The target was the bacterial DsrE family protein tRNA 2-thiouridine synthesizing protein D.

Target sequence: MERAVVIINEAPSSMRAWNGFRLSGALIGADTKAEVFLLNDGAFCALKGQTTPDEISGQNTGAKIKELLGLGARIRLCTQCAQTRGITEGMVVEGVEWVSMVDLAKSIRESNKVVSF

Starting nanobody, numbered sequentially along the chain: QVQLVESGGGLVQAGGSLRLSCAASGNIGSVRRVGWYRQTPGSQRELVATILITPISGAGNTNYVDSVKGRFTISGDNAKNTVYLQMSSLKPEDTAVYYCNLGSYSLTISRLYDYWGQGTQVTVSS

The two are predicted to dock like this:
Amino acid sequence: MERAVVIINEAPSSMRAWNGFRLSGALIGADTKAEVFLLNDGAFCALKGQTTPDEISGQNTGAKIKELLGLGARIRLCTQCAQTRGITEGMVVEGVEWVSMVDLAKSIRESNKVVSF
Amino acid sequence: QVQLVESGGGLVQAGGSLRLSCAASGNIGSVRRVGWYRQTPGSQRELVATILITPISGAGNTNYVDSVKGRFTISGDNAKNTVYLQMSSLKPEDTAVYYCNLGSYSLTISRLYDYWGQGTQVTVSS
């Protein structure tokens, strides 16, 4: 099975972040293992407790992460990026892996494709 | 609307084999994660095995809990929309109600729908 790294740098308010998650689901459907790395402001995408009223069609990256985890995607949060933003483990969706830039480098080296949002 | 029907449970002697089936009907998404879970009274459901099914390769990626590795095999028959759990070298501790779970992912609307079967009893006598 091919592997792809999807890097998400932008916060939940960005459609670019949203499309990174959407692409990750589509990659699984294309028989490609998706490894999503949350860097920089993308770290905020992993926060649990996000609530979006149905009436305004808001999008919930925490819920999307749970869905992708259920499909076997890996959601990997840069520890330093999270820590500099005051994000602690209790604030993050269960199943998200806390990783380093070394882990990203290894994943890039072992993957077939890398896409950044 | 998806319905799951488990079958193949029953009473078997220790060391024996059973094959469980999970047949799905209805509008099934093209990306699916199918899992077998088991539960004894007073305990939480325990994951046993999973298989990921995609429209390109079909049934490919499988995972097992350590206690069943080498004894149980999960497989899929996409033509029948059915997933199987072949259980061999059964032990009394495998006695449980076995549930099929389907995570059906719609690529069109990018949404996961989750479905459960009603369960099938497996009893392994000593």

All structures and effects on binding were predicted computationally rather than measured.

The first step, G103L in CDR3, scored above the starting design. Binder Gly103 had only grazed target Leu71, whereas leucine rested against the neighboring Gly70. A glycine in a target helix leaves the backbone exposed, and the added nonpolar side chain probably helped by covering it. This variant became the parent sequence.

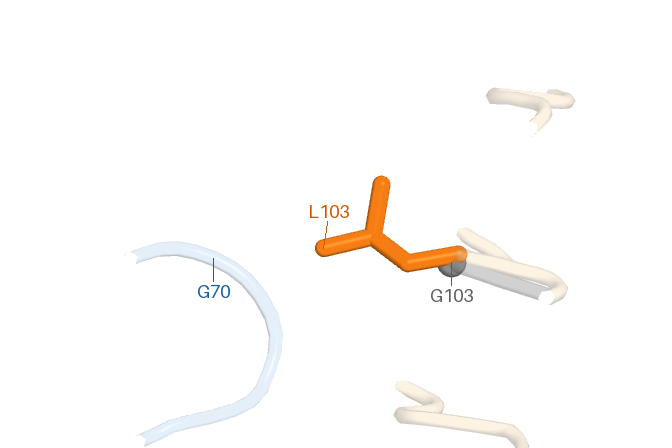
G103L is shown beside target Gly70, with the old side chain in gray, the new one in orange and target residues in blue. Each close-up shows one of several predicted models, with close polar atoms joined by dashes; a bond that most other predictions lack is treated as absent in the text.

P55Q in CDR2 was computed to be unfavorable and was not retained. Binder Pro55 had lain against target Gly29, but glutamine formed no lasting contact. The compact proline ring may have suited this surface better than a flexible polar chain, and may also have restrained the loop.

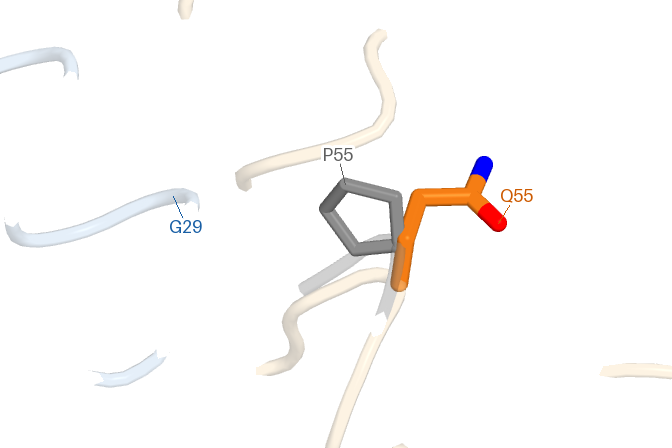
P55Q is shown with target Gly29.

With S57A, also in CDR2, the design was expected to be a weaker binder, and the parent sequence was kept. Binder Ser57 had formed both a side-chain and a backbone hydrogen bond with target Asp31. Alanine still touched Asp31 but made neither bond, and binder Thr54 lost contact with target Gly29. This suggested that the target carboxylate favored a hydrogen-bond donor at position 57.

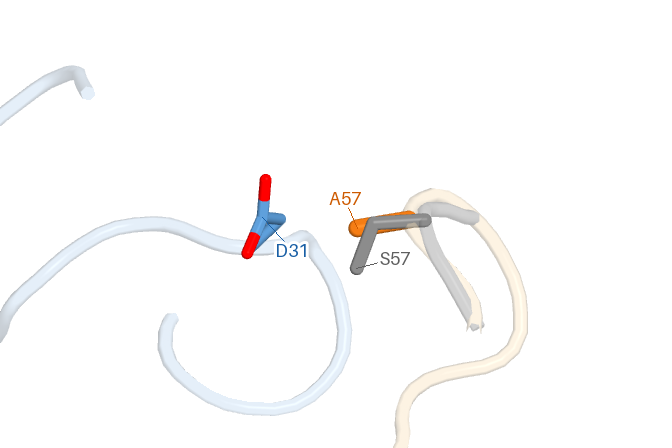
S57A is shown with target Asp31.

L112P in CDR3 scored far below the parent sequence and was discarded. Binder Leu112 had packed against Glu67 and Leu71, one helical turn apart on the target. The variant could not be placed reliably, so its contacts were unknown. Proline offers less nonpolar reach and restricts the backbone, and either property could have disturbed this patch.

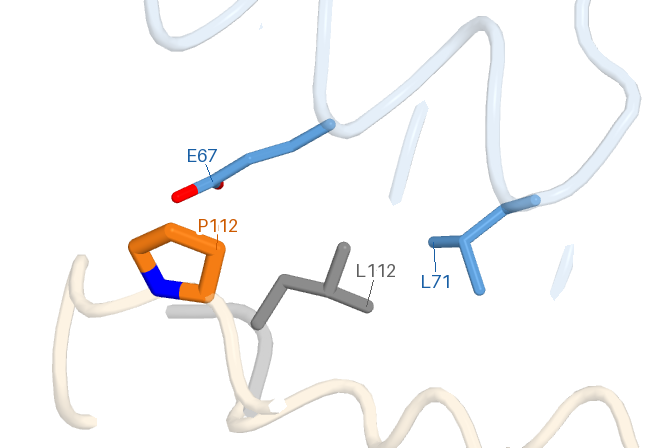
L112P, overlaid on the earlier design's pose, is shown with target Glu67 and Leu71.

R33F+I56G made the design far less likely to bind, by the model, and neither substitution was kept. In CDR1, Arg33 had hydrogen-bonded to the backbone of target Gly70 and leaned on Leu71, while Ile56 in CDR2 had covered target Ala30 and Asp31. Phenylalanine has no side-chain donor and glycine has no side chain to pack. No dependable complex was obtained, and the two effects could not be separated.

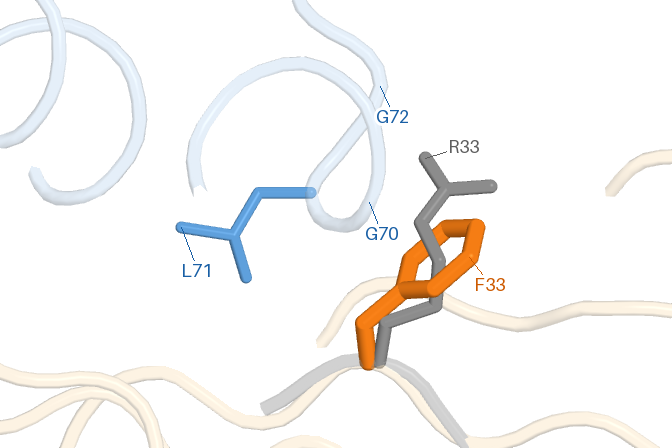
R33F is shown with target Gly70, Leu71 and Gly72.

The next step, L52F+L103P, was greatly inferior by the score and was also set aside. Binder Leu52 in CDR2 had contacted target Ile28, and Leu103 had covered target Gly70. The placement of the variant was uncertain. Crowding by the aromatic ring or distortion of CDR3 by proline could have been responsible.

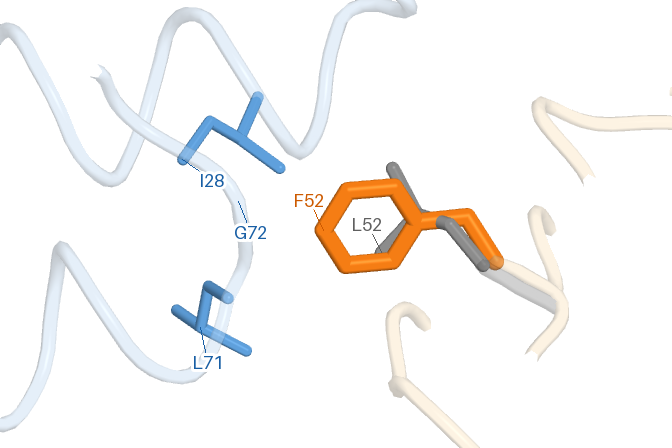
L52F, superimposed on the earlier design's pose, is shown with target Ile28, Leu71 and Gly72.

S110E in CDR3 was computed to be highly favorable. Binder Ser110 had engaged the target only through a backbone hydrogen bond to Lys64. Glutamate preserved that bond and also reached target Arg22, packing against it and forming a salt bridge. The gain was most plausibly due to placing a long, negatively charged side chain at this basic site. The new parent sequence carried G103L+S110E.

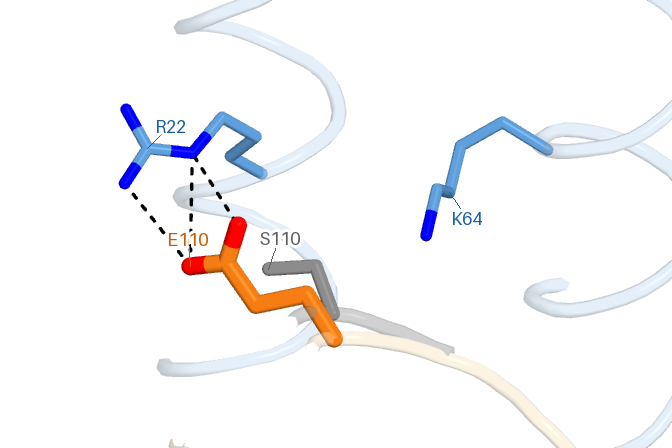
S110E is shown with target Arg22 and Lys64.

R33K scored about level with the parent sequence, which therefore retained arginine. Lysine reproduced both the hydrogen bond to the backbone of target Gly70 and the contact with Leu71. A long chain ending in a positively charged donor appeared sufficient here, with no particular need for the guanidinium group.

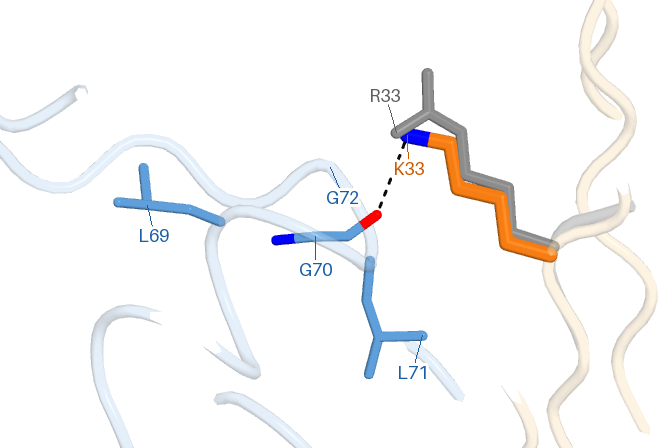
R33K is shown with target residues Leu69 to Gly72.

L52I+S57L yielded what was expected to be a much weaker binder and was not carried forward. Binder Ile52 no longer packed against target Ile28 and only brushed Leu71 and Gly72. Leu57 touched target Asp31 without the two hydrogen bonds of serine, and binder Ile56 lost its contact with that aspartate. The missing bonds echoed S57A, although the altered branching at position 52 may also have contributed.

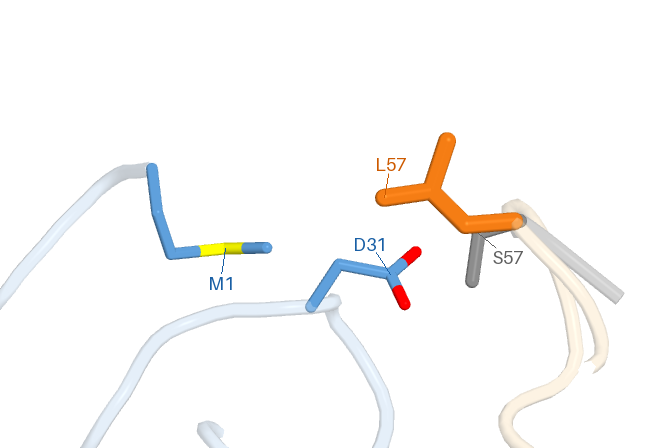
S57L is shown with target Met1 and Asp31.

For R33H+L52W, the score fell far below that of the parent sequence, which stayed unchanged. Binder His33 made no persistent contact, perhaps being too short to reach the Gly70 backbone as arginine and lysine had. Trp52 kept the contact with target Ile28 and added Leu71, but binder Thr54 came away from target Asp31 and Leu103 from Gly70. The bulky ring may have displaced these contacts, though neither substitution was tested alone.

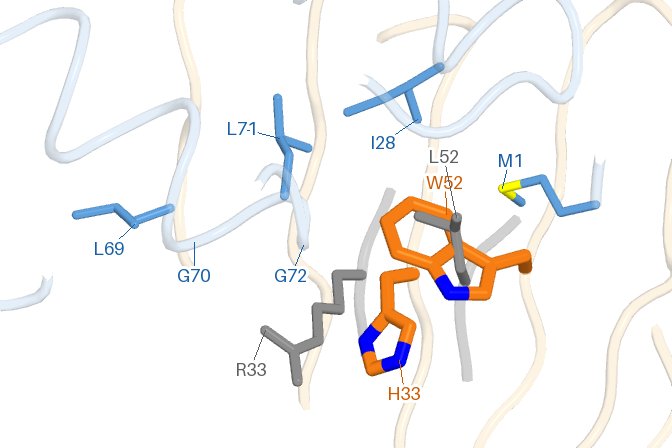
R33H+L52W is shown with target Met1, Ile28 and Leu69 to Gly72.

T54H in CDR2 was inferior by the score and was dropped. Binder Thr54 had packed against and hydrogen-bonded to target Asp31, whereas histidine lay against Met1. Binder Val31 and Leu52 gained contacts with target Leu71, and the Ile56 backbone gained a hydrogen bond to Asp31. These additions did not compensate, possibly because the larger ring fitted the site less well.

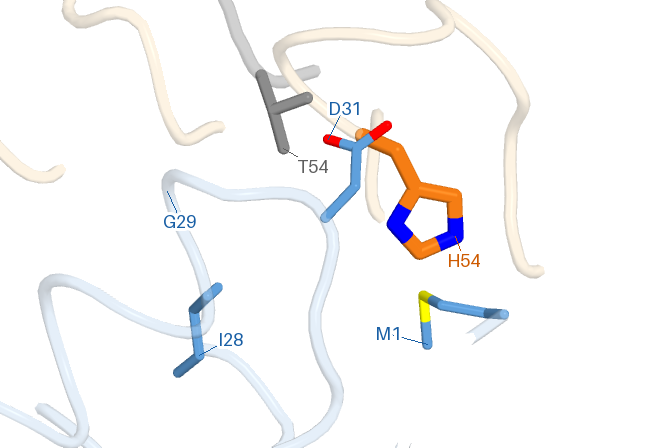
T54H is shown with target Met1, Ile28, Gly29 and Asp31.

G29F+S57N was more likely to bind, by the model, and became the parent sequence. Binder position 29 in CDR1 had no stable target contact as either glycine or phenylalanine. Asn57 hydrogen-bonded to and packed against target Asp31, though without the backbone bond of serine. Framework Asn61 gained a hydrogen bond to the same aspartate, while Thr54 lost its bond and packing there. The rearranged donors may have explained the gain, but an indirect effect of Phe29 could not be excluded.

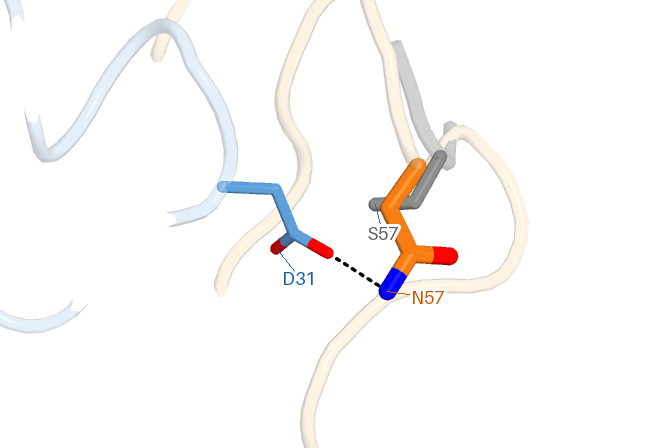
S57N is shown with target Asp31.

T54D was computed to be strongly unfavorable and was rejected. In this parent sequence, Thr54 sat only loosely against target Ile28, Gly29 and Asp31, yet the aspartate variant gave no reliable binding mode. Repulsion from target Asp31 was a plausible cause. Together with T54H, this suggested a preference for a small, uncharged side chain.

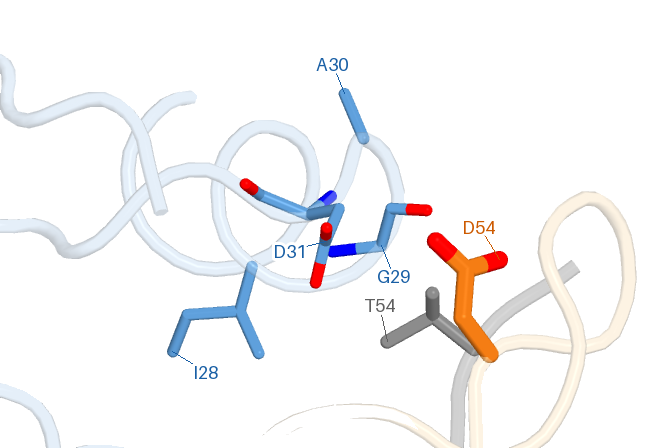
T54D, placed on the earlier design's pose, is shown with target Ile28 to Asp31.

N57S+E110S, which restored two starting serines, scored far below the parent sequence and was not adopted. Ser110 kept the backbone bond to target Lys64 but lost the salt bridge and packing with Arg22. Ser57 recovered both bonds to target Asp31 and Thr54 bonded to it again, whereas Asn61 lost its bond and binder Leu107 left target Gly29. Given the large effect of S110E alone, loss of the glutamate probably accounted for much of the decline.

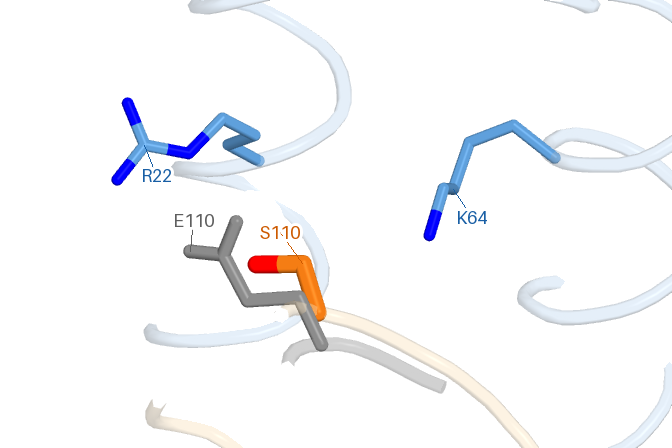
E110S is shown with target Arg22 and Lys64.

Y105F in CDR3 was expected to give a far weaker binder, and tyrosine was retained. Binder Tyr105 had packed against target Gly25 and Leu71. Phenylalanine held no consistent contact, the nanobody shifted on the target, and Asn57 lost its hydrogen bond to Asp31. No hydrogen bond to the target had been identified for the tyrosine hydroxyl, so the contacts did not explain why its removal mattered so much.

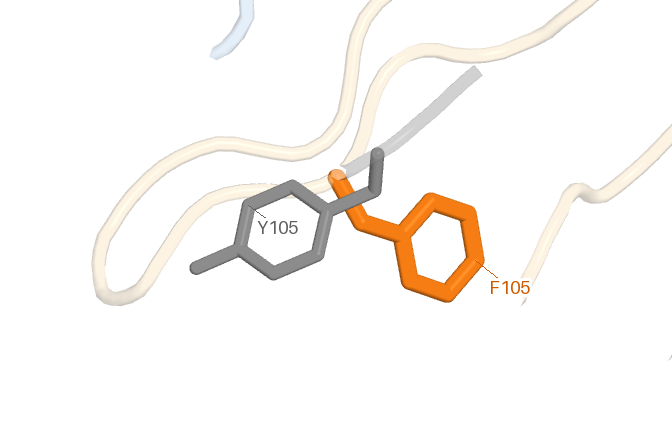
Y105F is shown with the earlier binder overlaid on the new pose and no target residue near enough to be drawn.

The best design overall carried G29F+S57N+G103L+S110E. It scored far above the starting nanobody, and its interface was predicted with confidence.

Final sequence: QVQLVESGGGLVQAGGSLRLSCAASGNIFSVRRVGWYRQTPGSQRELVATILITPINGAGNTNYVDSVKGRFTISGDNAKNTVYLQMSSLKPEDTAVYYCNLLSYSLTIERLYDYWGQGTQVTVSS

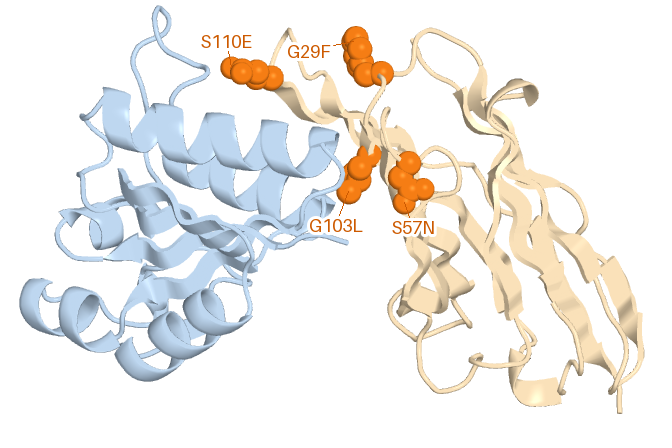
The final complex is shown with the target in pale blue, the binder in pale orange and the side chains that differ from the start as orange spheres.

Overall, the predictions favored an acidic side chain at binder position 110 to pair with target Arg22, with the backbone bond to Lys64 preserved. Around target Gly25, Glu67, Gly70 and Leu71, they favored leucines at binder positions 103 and 112, tyrosine at 105, and arginine or lysine at 33 to bond with the Gly70 backbone. Near target Asp31, they favored neutral donors such as binder Asn57 and Asn61, with a small, uncharged residue at 54. Binder Pro55 was preferred to glutamine, and Leu52, Ile56 and Leu107 supplied nonpolar packing along target Ile28 to Asp31, although their individual contributions were not isolated. The predictions disfavored histidine or aspartate at 54, a nonpolar residue at 57, phenylalanine at 105 and proline at 112. Aromatic rings at 33 or 52, isoleucine at 52, glycine at 56 and proline at 103 also fared poorly, but were examined only in paired substitutions.